Substitutions in a minibinder against a protein acetyllysine N-acetyltransferase

The binder covered a surface of this acetyltransferase made of several loops and the helices flanking them, with a mixture of aromatic, small and charged side chains. All structures and outcomes here were computed rather than measured, so the predicted effects on binding may be mistaken.

Target sequence: MAKVVIFSGAGISAESGLSTFRDADGLWEKYRIEEICQAGCLSWNRENTLAFYDARREQLSAVEPNTAHHSIAKLQAKFPNDIAIITQNVDDLFERAGCKDVLHLHGFLPRLRCEECGVTHLIGYTKQERTFTCKNCGGSFRPDIVFFGEAAPMYEHLYDAMEDCQFLAIIGSSGNVVAMDHFALHVKHSILNNLEKSDAINERVYTKVLHQKATEAVDEIVEDVERFLRE

Starting binder, 86 residues: VKPNAKENLEKLMDLLKNANTPESKELYQVLQRYLDDLKDDGKLRYKFTKKEFRMLFEFLDQLDEYGFDVDEEITKLVAELFDKNN

Computed backbone of the complex, before any changes:
């Protein structure tokens, strides 16, 4: 089991130019979140949902990994069995920077999943072909993305990783999720990186807090992780 | 201006109710217990199972992802629940 968990929030992807649900750009103005990204929407709003995720894959093809992705990839390459990379983000920017075995808690934009049997199919940045069916069972494919209100089965792997974790680094947090504070209480070393202070987060439980962009904080995080692993 | 977190929670529970999937139904029941305790006196009386707590954690994470603000009172109640289950 990896000694270090690097947990990445939406801030790192935003620094590469990817829009979030909170951003008021043209894509999000065209689509209402509760109509395209909620549990059950594929039964009544399928084409709009599929078109939305086609557009998101196109946006992803137009951006590049930033220095935080690259620095984390270099760190993992130095310590390939000691570092687990876990992300809320659905983009492939960690993978494009060279990271291995990235755990995507909310799914993965370049991938489809069969709605019936769960077999996955990698399509990269292309549009989903509406007539393409699962060769295993004949079922329809969907974006391999956790919609609002759906189960997020990859969280079980996060819980398993945290049982043996000795160093937790949270980079690019944009959330008000208090549960990561609990994980920080149970590890010897913890770093929180978020750009702005949040009243929802108890910063006192972390051994270090960095109020910087993820691309600015990453060097200090890498240095601290390397120091920990070389002891 | 941020909506009231209780109102946001009720809105999200309505969406979950209308989705009518096994996952959304189970999450709805967990959130209903949380809302009921909040309405009574803000104290959680029921000890949530590990599974139920994990569902709350994942739901709060989804709220942030989809741009809903999490009220400080909800954050405090979740923290109290988390302490009681450890």
């Amino acid at each position: 089991m990896a000694k270090v968990v690097i947990f990445s929030g939406a801030g790192i992807s935003a620094e590469s130019g990817l829009s979030t649900f909170r951003d008021a750009d043209g894509l999000w103005e065209k689509y209402r979140i509760e109509e395209i990204c909620q549990a059950g929407c594929l039964s009544w709003n399928r084409e709009n949902t599929l078109a939305f995720y086609d557009a998101r894959r196109e946006q992803l093809s137009a951006v590049e990994p930033n220095t935080a992705h690259h620095s984390i990839a270099k760190l993992q390459a130095k310590f390939p069995n000691d570092i687990a990379i876990i992300t809320q983000n659905v983009d492939d920017l960690f993978e494009r920077a060279g990271c291995k075995d990235v755990l995507h808690l909310h799914g993965f934009l370049p991938r489809l999943r069969c709605e019936e049997c769960g077999v996955t199919h990698l399509i990269g940045y292309t549009k989903q072909e509406r007539t393409f069916t699962c060769k295993n069972c004949g079922g329809s494919f969907r974006p391999d993305i956790v919609f609002f209100g759906e189960a997020a089965p990859m969280y079980e792997h996060l819980y398993d990783a945290m049982e043996d974790c000795q160093f937790l680094a949270i980079i690019g947090s944009s959330g008000n999720v208090v549960a990561m504070d609990h994980f920080a209480l149970h590890v010897k070393h913890s770093i929180l990186n978020n750009l702005e202070k949040s009243d929802a987060i108890n910063e006192r439980v972390y051994t270090k807090v960095l109020h910087q962009k993820a691309t600015e904080a990453v060097d200090e995080i890498v240095e601290d992780v390397e120091r920990f692993l070389r002891e | 201006v941020k909506p009231n977190a209780k109102e946001n929670l009720e809105k999200l529970m309505d969406l979950l109710k209308n989705a009518n999937t096994p996952e959304s139904k189970e999450l709805y029941q967990v959130l209903q217990r949380y809302l009921d305790d909040l309405k009574d006196d803000g104290k959680l009386r029921y000890k949530f199972t590990k599974k139920e707590f994990r569902m709350l954690f994942e739901f709060l994470d989804q709220l942030d992802e989809y741009g809903f603000d999490v009220d400080e009172e909800i954050t405090k109640l979740v923290a109290e629940l988390f302490d009681k289950n450890n």

Each trial altered the incumbent, meaning the best design up to that point, and was compared with it.

1. The substitution was E to I at position 65, in binder helix 3, where the glutamate lay against target H106. It was predicted to be tolerated, without real gain, and the starting design remained the incumbent. Isoleucine touched target Q88 as well as H106, suggesting that this site did not require a negative charge.

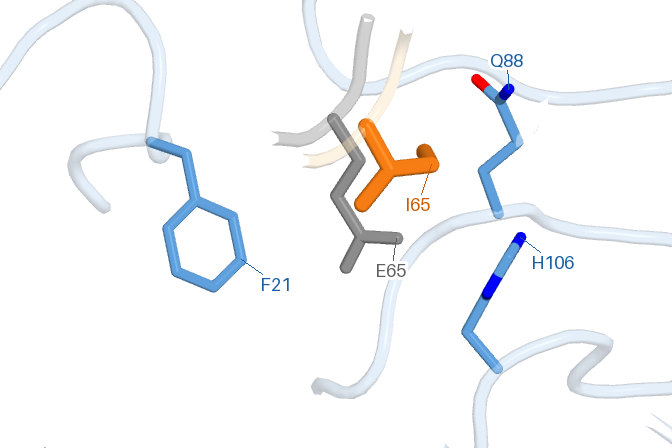
E to I at position 65 near target F21, Q88 and H106, with the old side chain gray, the new one orange and target residues blue. Each close-up shows one of several predicted models, with close polar atoms joined by dashes; the discussion ignores those that don't recur across predictions.

2. D to E at position 61 lengthened a helix 3 side chain that hydrogen-bonded to target Q88, H106 and Y155. Predicted affinity was higher, and the variant became the incumbent. Glutamate retained only the bond to Q88 and rested against Y155. The extra methylene may have placed the carboxylate more comfortably, though the contacts alone did not explain the gain.

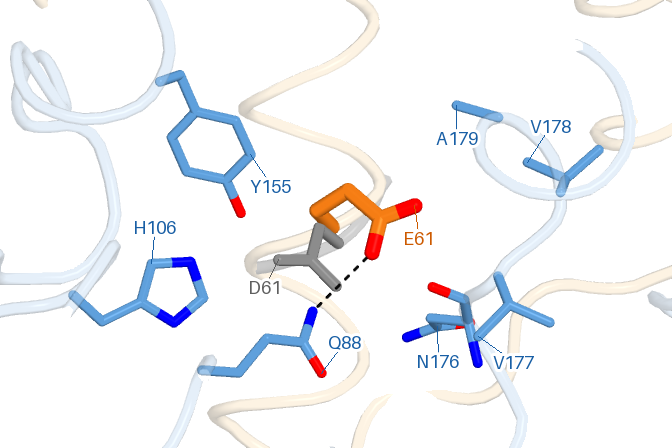
D to E at position 61, with target Q88, H106, Y155 and A179.

3. This trial combined F to E at position 57, E to D at position 58 and F to Q at position 68. In helix 3, F57 sat among target Y155, L158, Y159, A179 and F183, while E58 touched Y155 and hydrogen-bonded to Y159. The binder's loop residue F68 grazed target F148. The variant was a far poorer predicted binder and was dropped. It could not be placed reliably on the target. A carboxylate in the hydrophobic site of F57 was a plausible cause, but the substitutions were not separated.

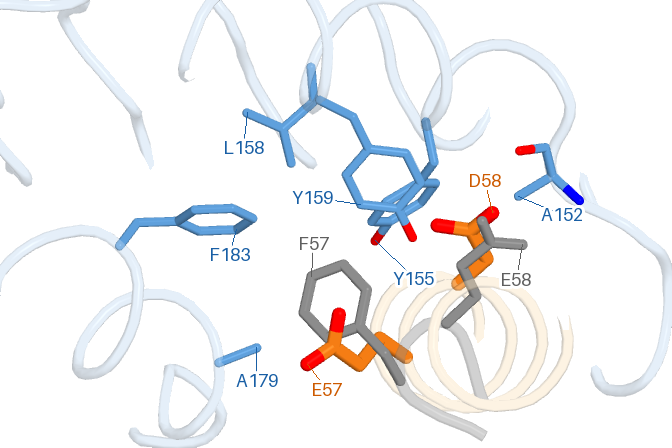
F to E at position 57 and E to D at position 58, overlaid on the incumbent's pose beside target Y155, Y159 and F183.

4. In binder helix 1, L to K at position 16 replaced a leucine that touched target G149. This was predicted to be severely damaging, and the leucine stayed. No dependable binding arrangement emerged. That small contact hardly accounted for the loss; lysine may have been too buried, or may have disturbed the binder's own helix packing.

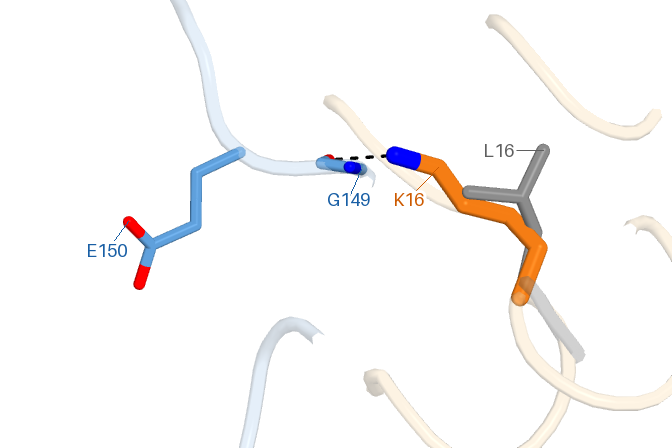
L to K at position 16, near target G149 and E150.

5. F to V at position 57 shrank the side chain that lay among target Y155, L158, Y159, A179 and F183. Predicted affinity fell, so the incumbent stood. Valine reached only A179, and in this background apparently nothing made up for the lost hydrophobic contact.

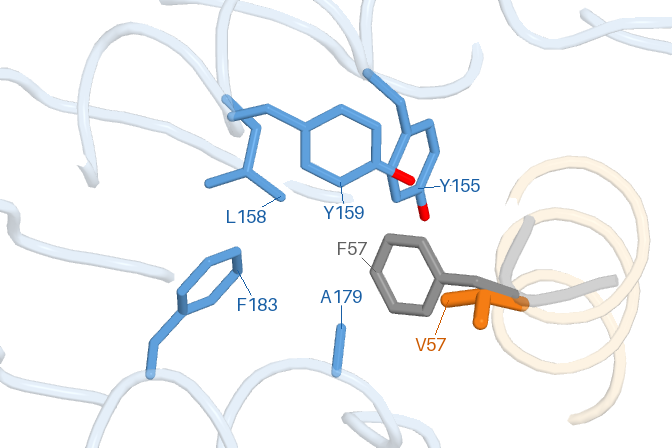
F to V at position 57, among target Y155, L158, Y159, A179 and F183.

6. E to F at position 65 came with T to N at position 75 and A to N at position 79, both in helix 4. E65 hydrogen-bonded to target H106, T75 touched target V178 and A200, and A79 skimmed target H182. The result was a better predicted binder, and all three were carried forward. F65 nestled against target F21, V90 and H106. N75 kept only A200, while binder N79 and V78 now met target V178. The aromatic ring probably suited its largely nonpolar surroundings, although its share of the gain was unknown.

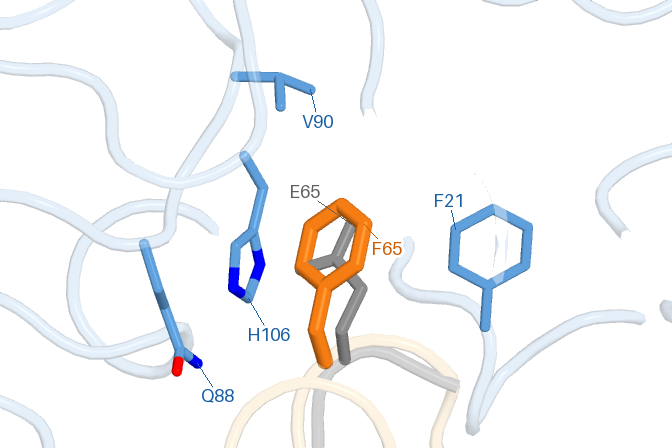
E to F at position 65, with target F21, Q88, V90 and H106.

7. D to E at position 83 extended a helix 4 residue with no persistent target contact. Predicted affinity was essentially unchanged, and the substitution was not kept. Glutamate just brushed target N202, presumably too lightly to matter.

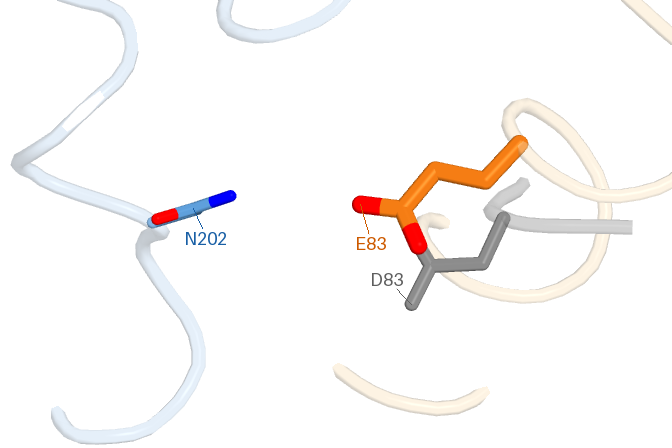
D to E at position 83, near target N202.

8. E to A at position 58 was paired with Y to F at position 66. E58 touched target Y155 and hydrogen-bonded to Y159. Y66, in helix 3, lay among target F21, I33, C37, F147 and F148 and hydrogen-bonded to the V146 backbone. The pair was predicted to be damaging and was discarded. F66 preserved the ring contacts but lacked the hydroxyl for that bond, and A58 touched only Y155. Either lost hydrogen bond could have been responsible.

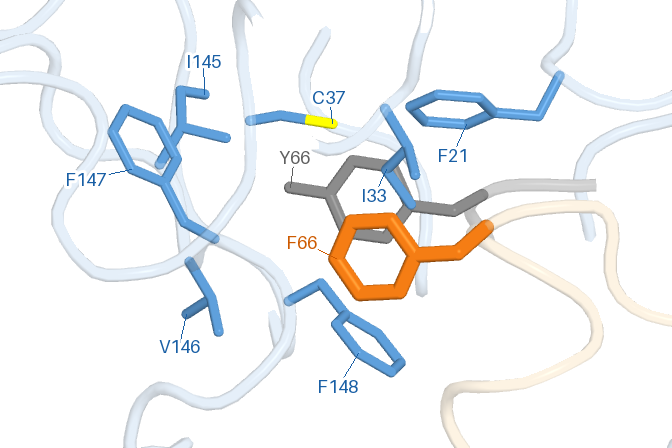
Y to F at position 66, among target F21, I33, C37, V146 and F148.

9. Helix 3 received R to N at position 54, E to Q at position 58 and Y to A at position 66. R54 formed a salt bridge with target E156, both R54 and E58 engaged target Y159, and Y66 occupied the pocket by target F21 and F148. Predicted affinity was much lower, leaving the incumbent in place. The complex had no trustworthy geometry. Emptying the pocket and removing the salt bridge may both have contributed.

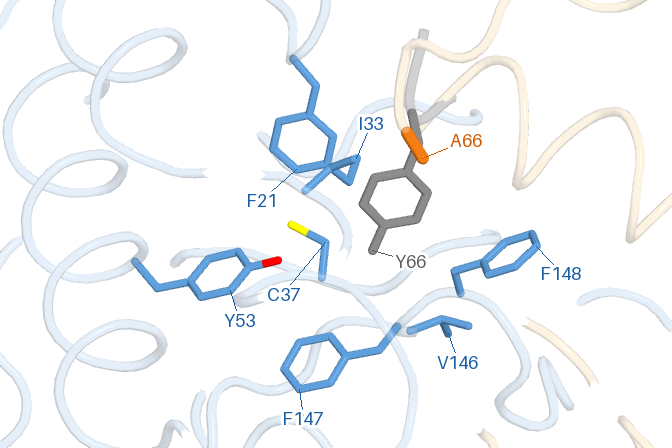
Y to A at position 66, with target F21, I33, C37 and F148.

10. At the binder's C terminus, N to M at position 86 replaced a hydrogen-bond partner of target H182. The variant was a comparable predicted binder and was not adopted. Methionine leaned on H182 instead, so this end of the chain seemed to accept either kind of contact.

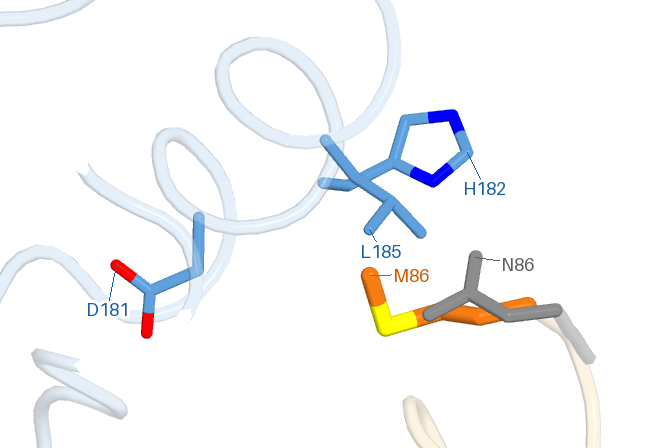
N to M at position 86, near target D181, H182 and L185.

11. D to E at position 40 altered a helix 2 residue that made no lasting contact with the target. It was predicted to be neutral, and the incumbent was retained. Glutamate also stayed clear of the target, and the small contact shifts elsewhere apparently mattered little.

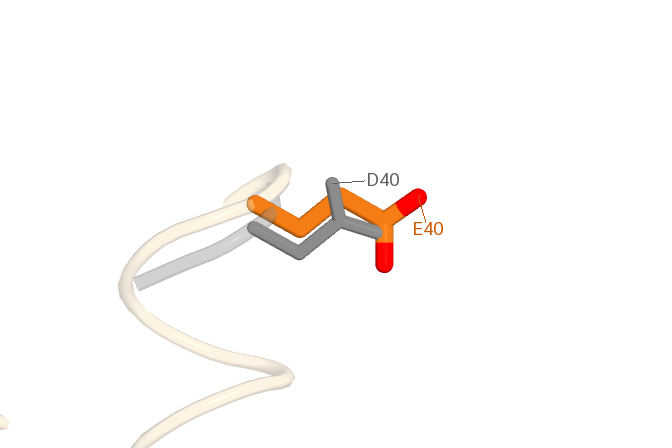
D to E at position 40, with no target residue close enough to be drawn.

12. This trial made F to A at position 57, Y to R at position 66 and F to I at position 82. F57 covered the patch around target Y159 and F183, Y66 filled the pocket by target F21, and F82, in helix 4, touched target A179 and H182. A far poorer predicted binder resulted and was set aside. Its placement on the target was uncertain. Removing aromatic rings at separate sites, while offering a charge to a hydrophobic pocket, probably cost too much together.

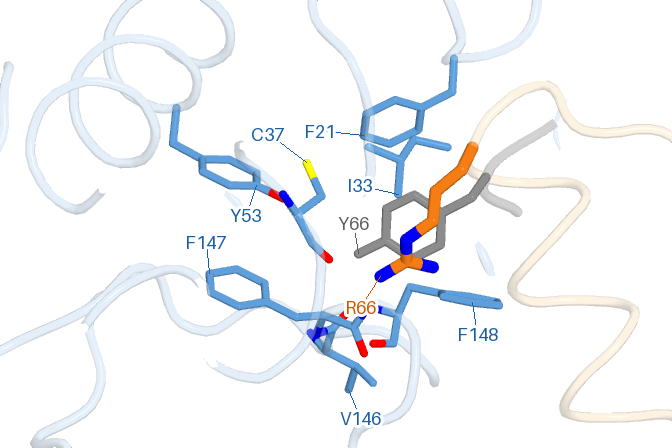
Y to R at position 66, overlaid on the incumbent's pose among target F21, I33, C37 and F148.

13. In helix 2, E to H at position 23 replaced a glutamate that touched target A151. The substitution was predicted to be advantageous and entered the incumbent. Histidine contacted target E150 as well as A151, and removing a negative charge beside E150 may have eased repulsion. Elsewhere, binder E72 no longer sat near the like-charged target D199, and binder N75 left target A200.

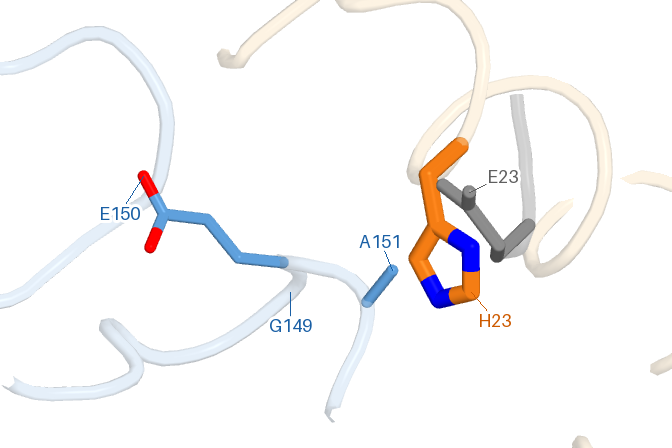
E to H at position 23, beside target G149, E150 and A151.

14. R to Q at position 54 accompanied Q to F at position 62, both in helix 3. R54 paired with target E156 and touched Y159, while Q62 hydrogen-bonded to the backbone of target G149 and E150. Predicted affinity was lower, and neither was kept. Q54 held Y159 without the salt bridge, and F62 lay against target H106, V146, F148 and A152. The new ring contacts apparently could not repay the combined loss of polar interactions.

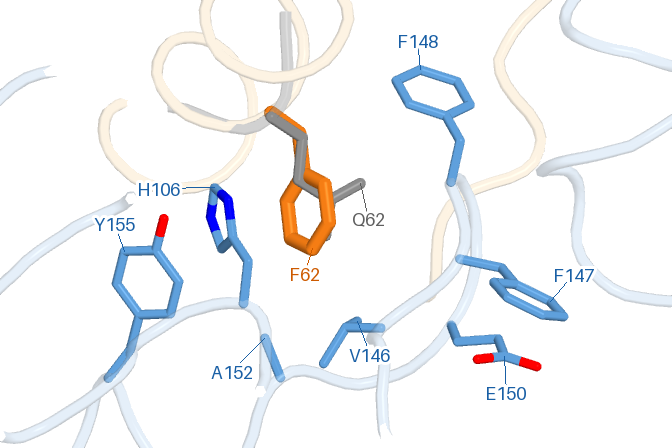
Q to F at position 62, with target H106, V146, F148, E150 and A152.

15. H to M at position 23 exchanged the residue resting on target E150 and A151. Predicted affinity held level, and histidine remained. Methionine made the same contacts, which suggested that shedding the negative charge mattered more than having a ring.

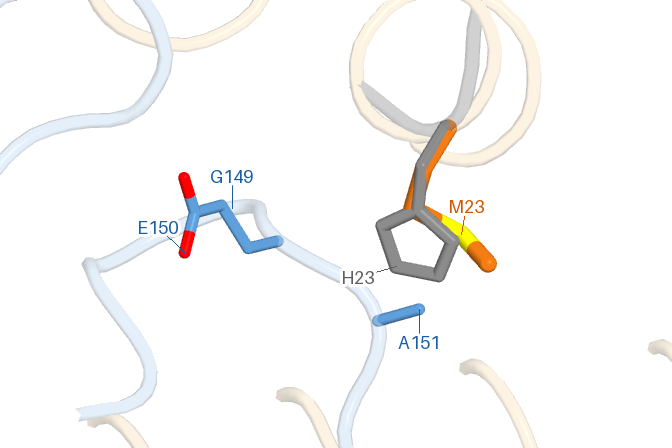
H to M at position 23, beside target G149, E150 and A151.

16. F to W at position 57 was combined with E to K at position 58. F57 occupied its hydrophobic patch, and E58 touched target Y155 and hydrogen-bonded to Y159. These substitutions were predicted to be highly damaging and were abandoned. W57 kept target Y159, A179 and F183 but lost Y155 and L158. K58 gave up the hydrogen bond and formed a salt bridge with target E156. The bulkier ring may have fitted poorly, though the contacts did not fully explain so large a drop.

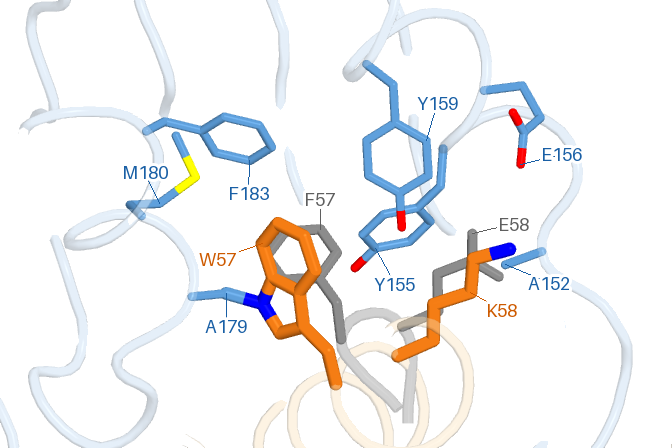
F to W at position 57 and E to K at position 58, with target Y155, E156, Y159 and F183.

17. F to V at position 57 was paired with D to E at position 64, also in helix 3. F57 lay on the patch around target Y159, and D64 hydrogen-bonded to target Q88 and S174 and touched N176. The variant was a better predicted binder and became the incumbent. V57 only grazed target Y159 and A179. E64 lost Q88, kept S174 and bonded to the backbone of G175 and N176. Binder E58 traded its bond to target Y159 for the A152 backbone, and binder E61 gained the A179 backbone. Valine alone had been unfavorable in an earlier background, so the longer glutamate may have compensated, or the pair may have let helix 3 settle differently.

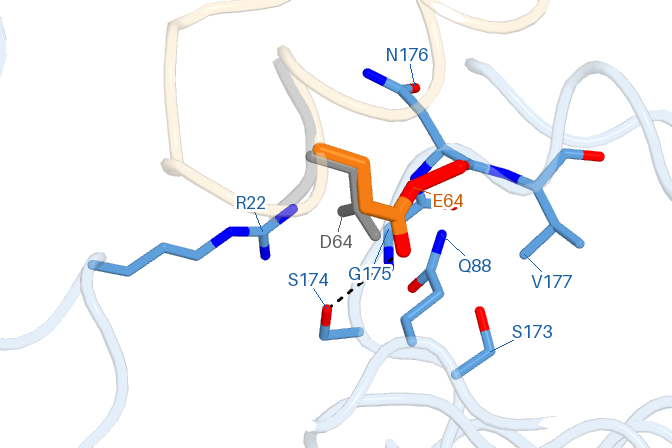
D to E at position 64, with target Q88, S174, G175 and N176.

The design from trial 17 was the best overall, a far better predicted binder than the start, with a confidently modelled interface. It carried H23, V57, E61, E64, F65, N75 and N79.

Final binder: VKPNAKENLEKLMDLLKNANTPHSKELYQVLQRYLDDLKDDGKLRYKFTKKEFRMLVEFLEQLEFYGFDVDEEINKLVNELFDKNN

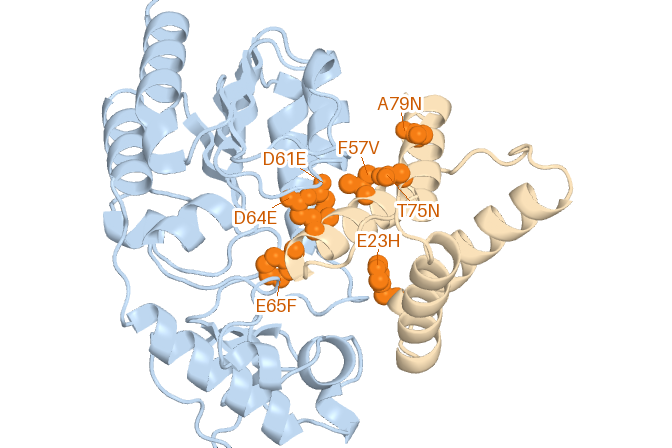
The final complex, with the target pale blue, the binder pale orange and side chains that differ from the start as orange spheres.

For this target, the predictions favored hydrophobic contact supported by hydrogen bonds to loop backbone. Binder Y66 filled the pocket by target F21, I33 and C37 and bonded to V146, while F65 covered target V90 and H106. Binder L12, L15, L16, F59, L63 and F68 gathered around target F148, and V78 and F82 covered target V178. The favored polar side chains were glutamate at binder positions 61 and 64, with E58 and Q62 retained to bond to target backbone. Position 23 did better with histidine or methionine than with glutamate, whereas the substitutions at 40, 83 and 86 made little difference.

The predictions argued against lysine at binder position 16 and against shrinking F57 on its own, although valine served in the final combination with E64. Every variant replacing binder R54, E58, Q62 or Y66 also fared worse, but each carried other substitutions, so the case for keeping any one of them was less certain.